# Fitting a minibinder to a Solibacillus heme oxygenase

The binder covered a mixed surface on a heme oxygenase from an unclassified Solibacillus: aromatic and charged side chains on helices, part of a β-sheet, and a long glycine-rich loop. All structures and binding outcomes here were computer predictions, with nothing measured.

Target sequence: MYTVTNRILVKKGMGHKMAPAFTSGKALLNWGGFHKVEVNVCTQDEAHDEMNVMMYWDTLEQFEAWRASDDFKAAHSRGSEGSGGHGESPVISNRVVISEIVAVLA

Starting binder, 77 residues: MKKKRKRRLRMEYRAKVKNGEESWADAFMAIQDMALDGQEEAERRGIKNYELELNIYFDEEENEYDIVLRVYEIEEE

Modelled complex:
Amino acid sequence: MYTVTNRILVKKGMGHKMAPAFTSGKALLNWGGFHKVEVNVCTQDEAHDEMNVMMYWDTLEQFEAWRASDDFKAAHSRGSEGSGGHGESPVISNRVVISEIVAVLA
Amino acid sequence: MKKKRKRRLRMEYRAKVKNGEESWADAFMAIQDMALDGQEEAERRGIKNYELELNIYFDEEENEYDIVLRVYEIEEE
């Protein structure tokens, strides 16, 4: 089993406010190999909150199949340039980490 | 003698997400996809020290979110 974790830094105070929305999509529940998505929030850093959006998959091949799906692509449009809003963005940075679960104590 | 840390823009990725009840779930999918693309390209190019900068802006005229992910190479001396 694999985790795909999107580690998102957000402005201080925004982690708990934003996190619930990232589990609102239900279409993912129907994909083969998908187990769950959970979001944890780390508030230990005084300058930022960190949201970790963790997906659990049987195999990476199944995750990549979802990523390549028409449903995934239809949820957003990739483009070249925005004519852009402006103002303050609540997100700062992110990094995606893919890991294999090799041991569990439960 | 230590100089100020510098960063250099290497790649930029953009996505748009329509405003709605699932906008943030859709934004998460876009952010994840763009981050994987950027991380894979940085590794392919041999960029060993990099960071991702992420911004989400609301476009009132189009009623949508504009998402920008930038990959910066970090230069240290």

The binder presented its first helix and the edges of two strands. Each round made replacements in the working design, meaning the best binder so far, and was judged against it.

## 1. A25M/A35M

Both alanines sat on the binder's helix, A25 grazing target A21, S24 and G25, and A35 grazing target N94 and V96. Predicted affinity decreased sharply. No reliable pose emerged, perhaps because one or both sites lacked room for methionine.

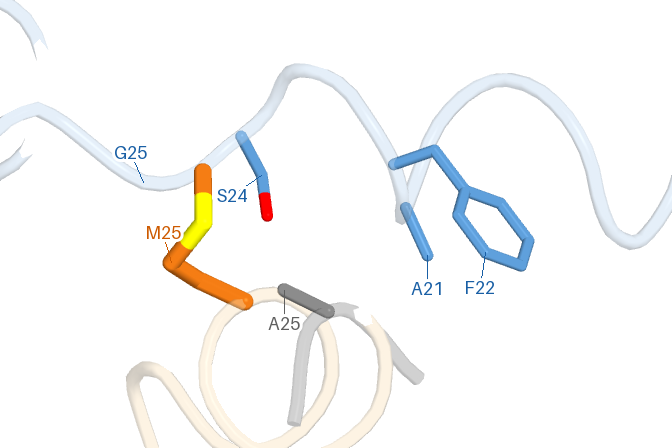
A25M beside target A21, F22, S24 and G25, with the old side chain gray, the new one orange and target residues blue. Each close-up shows one of several predicted models, with close polar atoms joined by dashes; the text goes by what most predictions agree on, which may be fewer bonds.

## 2. I56N/L69S

I56, on binder strand 2, hydrogen-bonded through its backbone to target S89 and packed against V91; L69, on strand 3, brushed target N94. Modelled binding deteriorated. N56 only skimmed S89, and S69 made no lasting contact. Polar side chains probably gave up useful hydrophobic support.

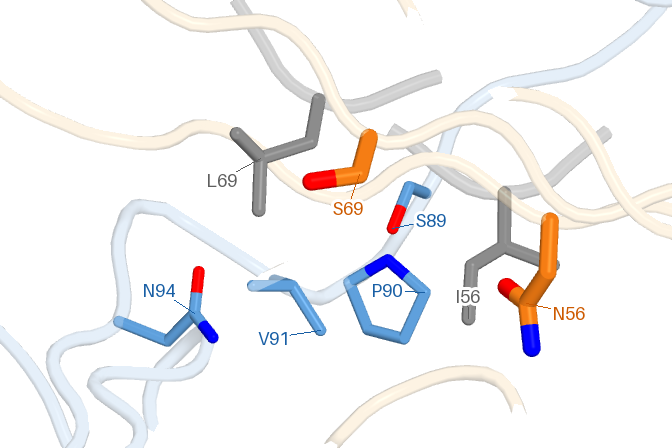
I56N/L69S with target S89, P90, V91 and N94.

## 3. A25S/M29F

On the binder's helix, A25 grazed target A21, S24 and G25, while M29 lay against target W66, F72 and A75. With these replacements, binding was expected to strengthen, and the pair entered the working design.

S25 touched target F22 and hydrogen-bonded to the T23 backbone. F29 reached target F22, L28, M55, W66 and F72. A phenyl ring plausibly filled this hydrophobic pocket better, though serine's share could not be separated.

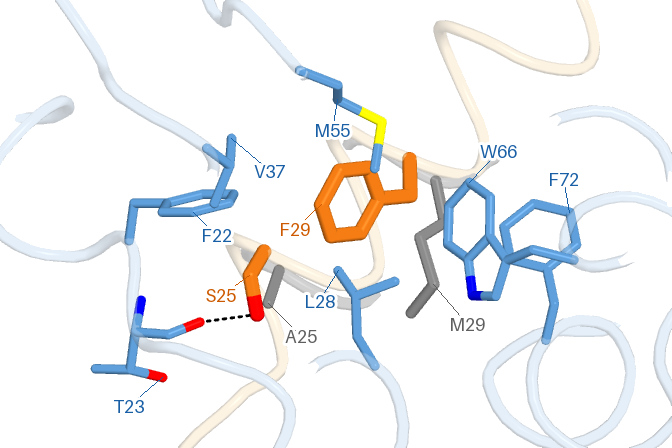
M29F/A25S with target F22, T23, L28, M55, W66 and F72.

## 4. Q32K/L52F

Binder Q32, in mid-helix, contacted target V4, F63 and V96; L52, on strand 2, rested on target N94. The predicted effect on binding was a large reduction, with no dependable pose. Burying a charge among nonpolar residues could have been costly, as could the bulkier ring.

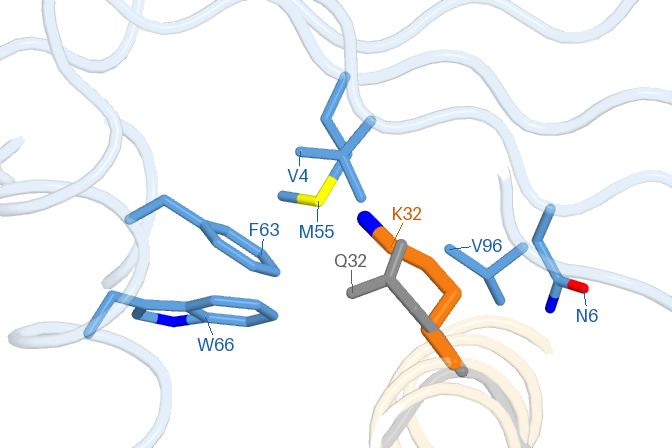
Q32K, overlaid on the earlier pose, with target V4, N6, F63 and V96.

## 5. Y13H/Y50W

Y13, on binder strand 1, barely reached target R78, and Y50, on strand 2, hydrogen-bonded to target R95. The pair was computed to be unfavorable for binding. H13 gained a hydrogen bond to R78, while W50 merely leaned on R95. Losing the tyrosine's bond may have outweighed the gain.

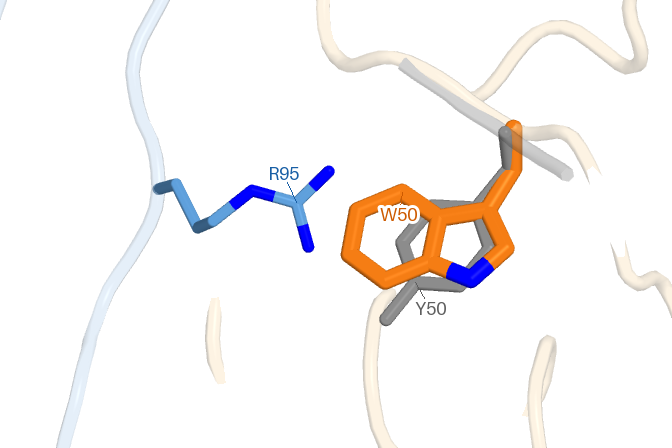
Y50W beside target R95.

## 6. Y13F/K16R

On binder strand 1, Y13 skimmed target R78 and K16 paired backbone to backbone with target S77. The variant's predicted affinity decreased. Both contacts survived, so the replaced sites offered no clear explanation, although binder F28 slipped away from target M18 and M51.

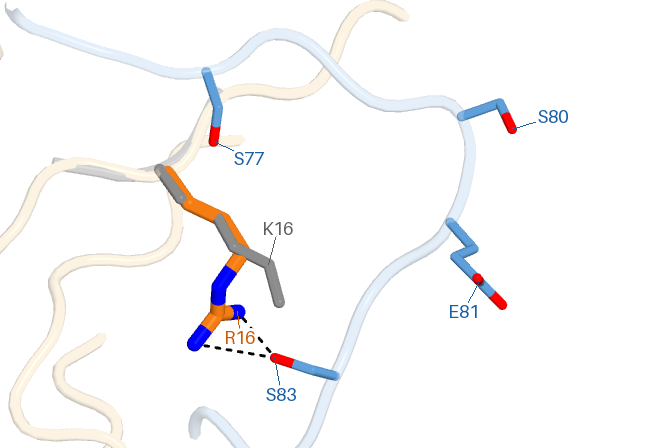
K16R with target S77, S80, E81 and S83.

## 7. A30L/L36W

In the binder's helix, A30 sat against target H76, and L36 nestled among target F63, R67 and V96. Modelled binding deteriorated steeply, and the complex could not be placed with confidence. Both side chains grew at sites already in contact, making crowding a likely cause.

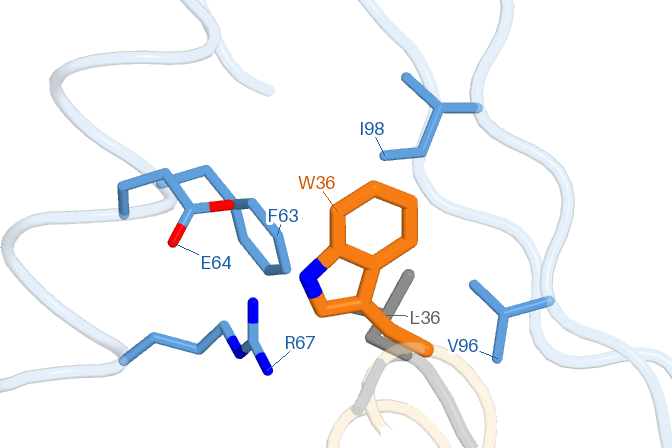
L36W, overlaid on the earlier pose, with target F63, R67, V96 and I98.

## 8. D37L/Y50E

The binder's helical D37 formed salt bridges with target R67 and R78, and Y50 hydrogen-bonded to target R95. After these replacements, binding was expected to weaken greatly. No trustworthy pose remained. Leucine could not pair with the arginines, a plausible cause, though Y50E may have contributed.

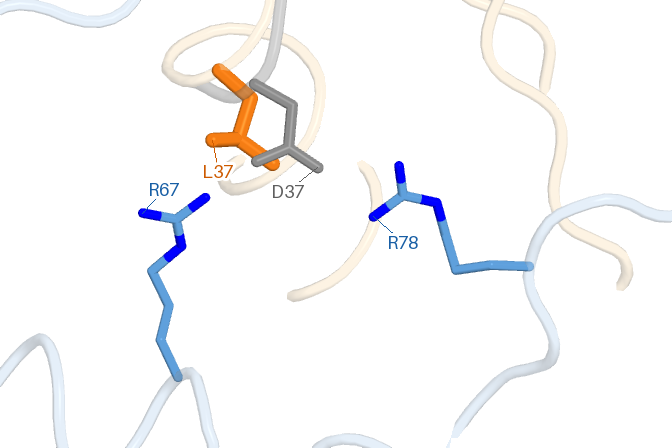
D37L, overlaid on the earlier pose, with target R67 and R78.

## 9. K16R/Q39M

Binder K16 paired with the target S77 backbone, and Q39, further along the interface on the helix, touched target V96 and hydrogen-bonded to its backbone. The computed effect was a large reduction in binding.

R16 kept its pairing, whereas M39 kept the packing but lost the hydrogen bond. K16R had accompanied a smaller drop in round 6, which cast suspicion on the missing amide without isolating it.

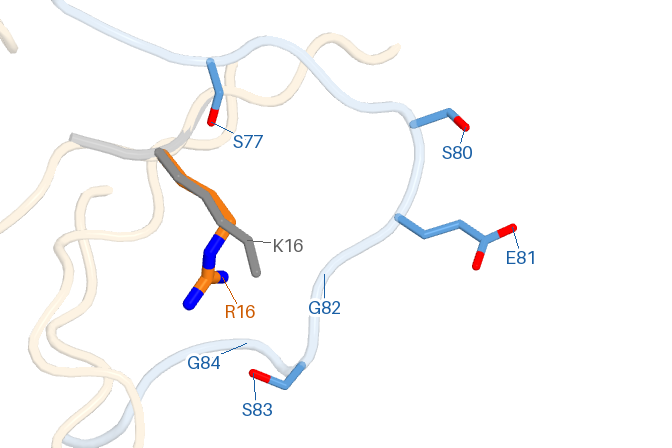
K16R with target S77, S80, E81 and G82.

## 10. I31M/N55G

I31, on the binder's helix, lightly touched target N6 and N94; N55, on strand 2, lay against target S89. The pair was predicted to be favorable for binding and was carried forward.

M31 reached target V91 and made a backbone hydrogen bond with N94. G55 had little contact, but neighboring binder I56 gained packing against target P90. Methionine's reach, glycine's flexibility or both may have improved the fit.

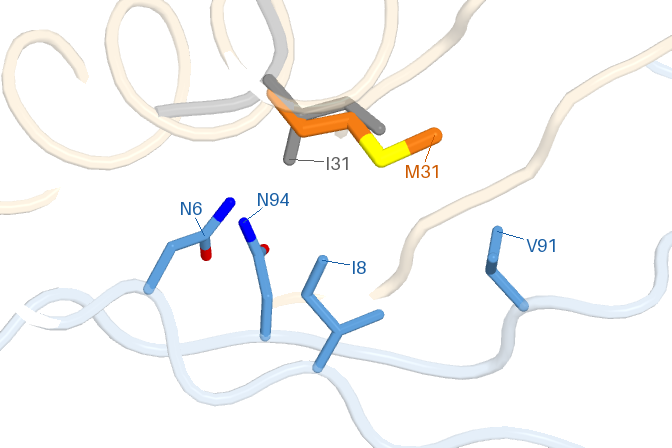
I31M with target N6, I8, V91 and N94.

## 11. F29W/M34F

Binder F29 filled the pocket of target F22, L28, M55, W66 and F72, and M34, also helical, lay along target R78. Predicted affinity fell sharply. W29 lost F22 but kept the other partners, and F34 still met R78. The larger indole may have shifted the helix, though either replacement could have been responsible.

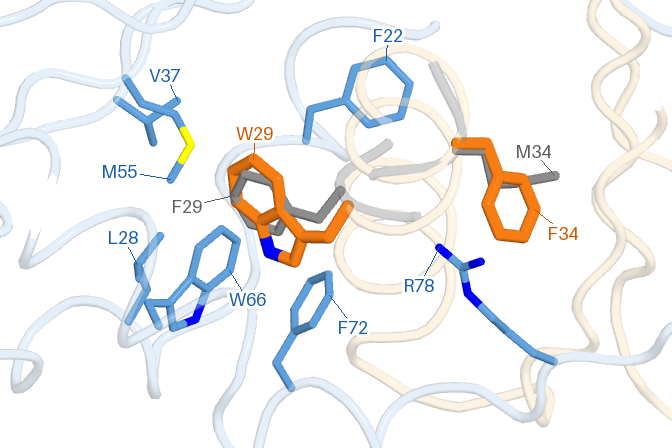
F29W/M34F with target F22, L28, M55, W66, F72 and R78.

## 12. D33N/R70E

D33, on the binder's helix, formed salt bridges with target R67 and R78 and touched F72; R70, on strand 3, had no persistent target contact. Binding deteriorated in the model.

N33 kept only a hydrogen bond to R67, and E70 stayed clear of the target. Binder strand 1 also lost its backbone pairing with target S77 and G79. Neutralizing the aspartate may have loosened R78 and the loop around it.

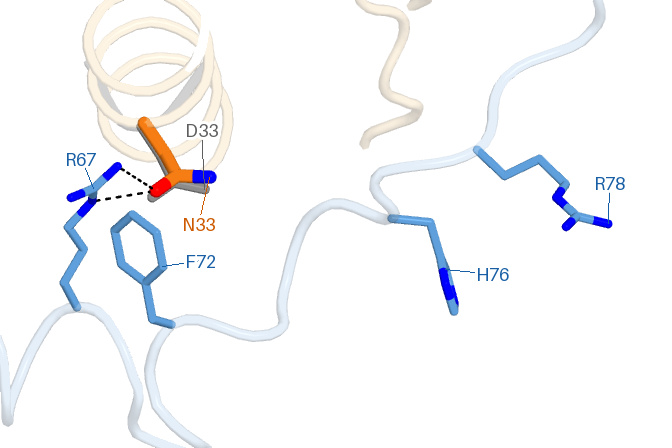
D33N with target R67, F72, H76 and R78.

## 13. Q32N/Y57F

Binder Q32 contacted target V4, N6, F63 and V96, while Y57, on strand 2, lay along target G85, H86, E88 and S89. With both replaced, binding was expected to weaken considerably. F57 kept its loop contacts and added G87, but N32 retained only V96. The shorter amide therefore seemed the likelier problem.

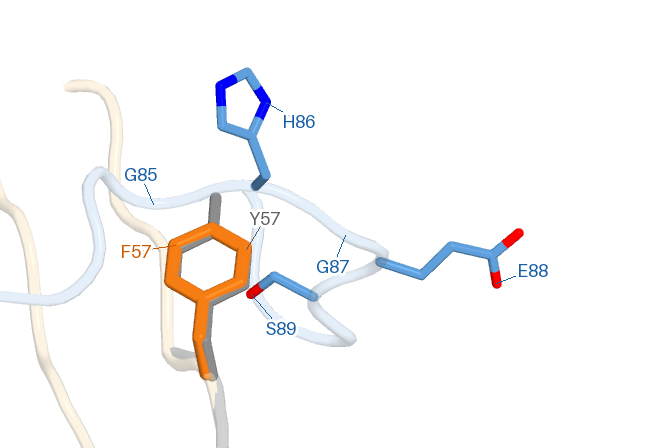
Y57F along target G85, H86, G87, E88 and S89.

## 14. F29M/D33N

Binder F29 occupied the hydrophobic pocket, and D33, one helical turn away, bridged target R67 and R78. The predicted effect was a large loss of binding.

M29 touched only target W66. N33 contacted target R67 and F72 and hydrogen-bonded to D70, but made no salt bridges. The drop exceeded that of round 12, consistent with an added cost for removing the ring.

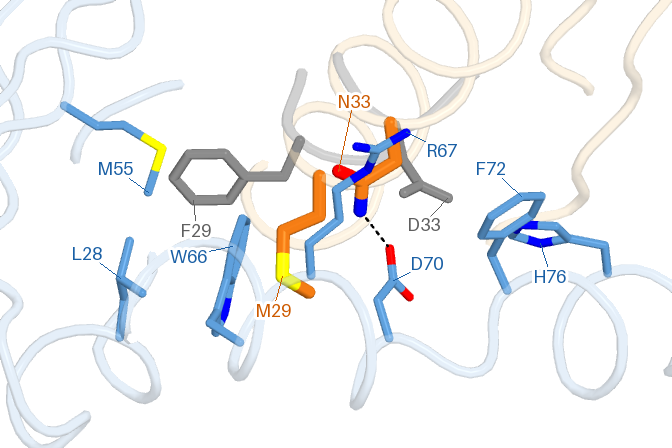
F29M/D33N with target L28, M55, W66, R67, D70 and F72.

## 15. F28N/L54T

F28, on the binder's helix, packed against target I8, M18, F22, M51 and V53, with a backbone hydrogen bond to N6. L54, on strand 2, touched target V91, S93 and N94 and paired with the I92 backbone. The replacements were computed to favor binding and joined the working design.

N28 kept F22, V53 and the backbone bond, and added another hydrogen bond to N6. T54 preserved the strand pairing and bonded to both the backbone and side chain of N94. Satisfying these two target asparagines plausibly repaid the lost hydrophobic contact, though neither replacement was tested alone.

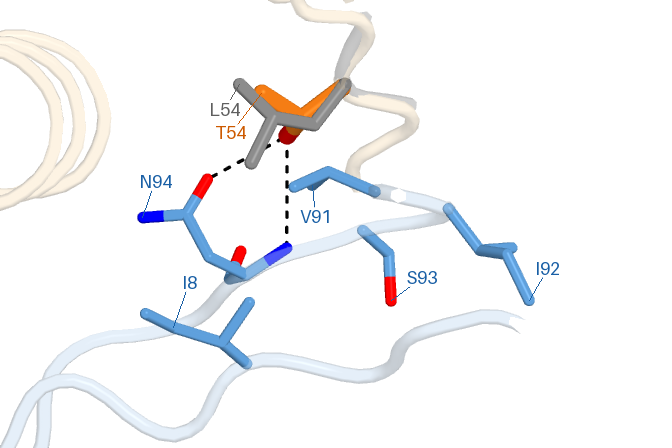
L54T with target I8, V91, I92, S93 and N94.

## 16. D26G/E53P

The binder's helical D26 rested on target A75, and E53, on strand 2, grazed target I92 and S93. Predicted affinity decreased. G26 barely met A75 and H76, and P53 remained peripheral. Glycine tends to destabilize helices and proline strands, so the cost may have been conformational.

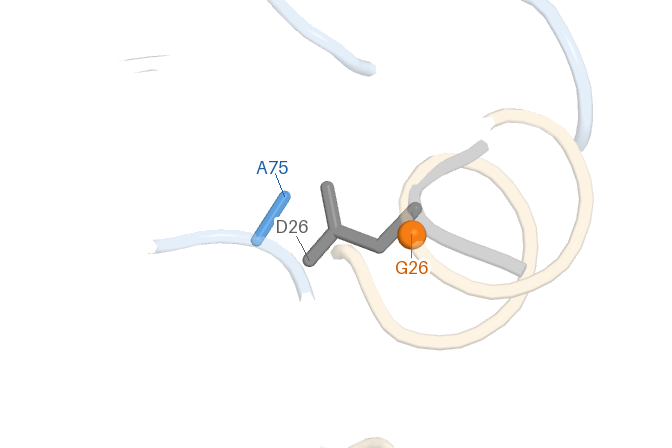
D26G beside target A75.

## 17. E53F/T54H

On binder strand 2, E53 brushed target I92 and S93, and T54 paired with I92 and bonded twice to N94. Modelled binding deteriorated severely.

F53 packed against I92 and S93. H54 kept the pairing and one N94 bond but lost the bond to that residue's backbone, while binder M31 lost target I8 and N94. The added bulk may have pushed the helix away from the target's sheet.

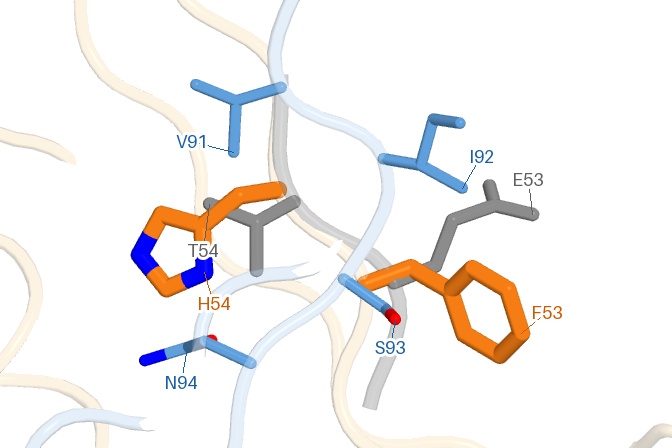
T54H/E53F with target V91, I92, S93 and N94.

## What this target wants from a binder

The best design came from round 15 and carried A25S/F28N/M29F/I31M/L54T/N55G. Its interface was modelled with confidence, and its predicted binding was far better than the starting binder's.

Final sequence: MKKKRKRRLRMEYRAKVKNGEESWSDANFAMQDMALDGQEEAERRGIKNYELETGIYFDEEENEYDIVLRVYEIEEE

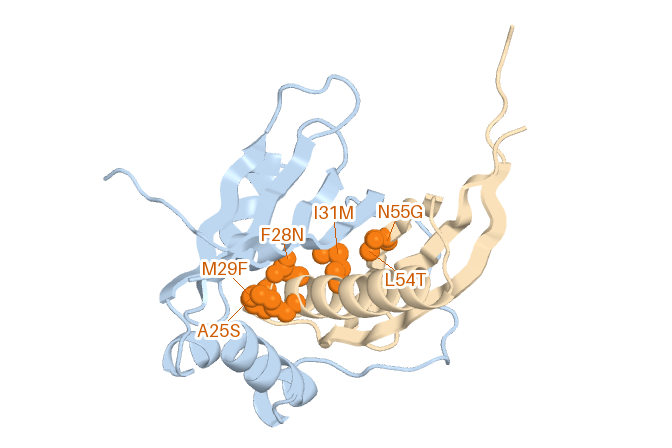
The whole final complex, with the target pale blue, the binder pale orange and side chains differing from the start as orange spheres.

Replacements came in pairs, so preferences at single positions remained inferences. On the binder's helix, the predictions favored phenylalanine at 29 for the pocket around target W66 and F72, and aspartates at 33 and 37 facing target R67 and R78. They also favored glutamines at 32 and 39 and leucine at 36 around target V96, a small polar residue at 25, and flexible methionine at 31.

Against the target's sheet, the predictions favored compact hydrogen-bonding side chains, with binder N28 meeting target N6 and binder T54 meeting target N94. On the binder's strands, the preferred design kept backbone pairing at 14, 16 and 54, glycine at 55 and hydrophobic isoleucine at 56.

The predictions argued against neutralizing the aspartates, shortening or charging binder position 32, and placing glycine at 26 together with proline at 53. Above all, they discouraged indiscriminate bulk: variants with larger side chains at binder positions 30, 35, 36 or 54, or tryptophan at 29, were all expected to bind far more weakly.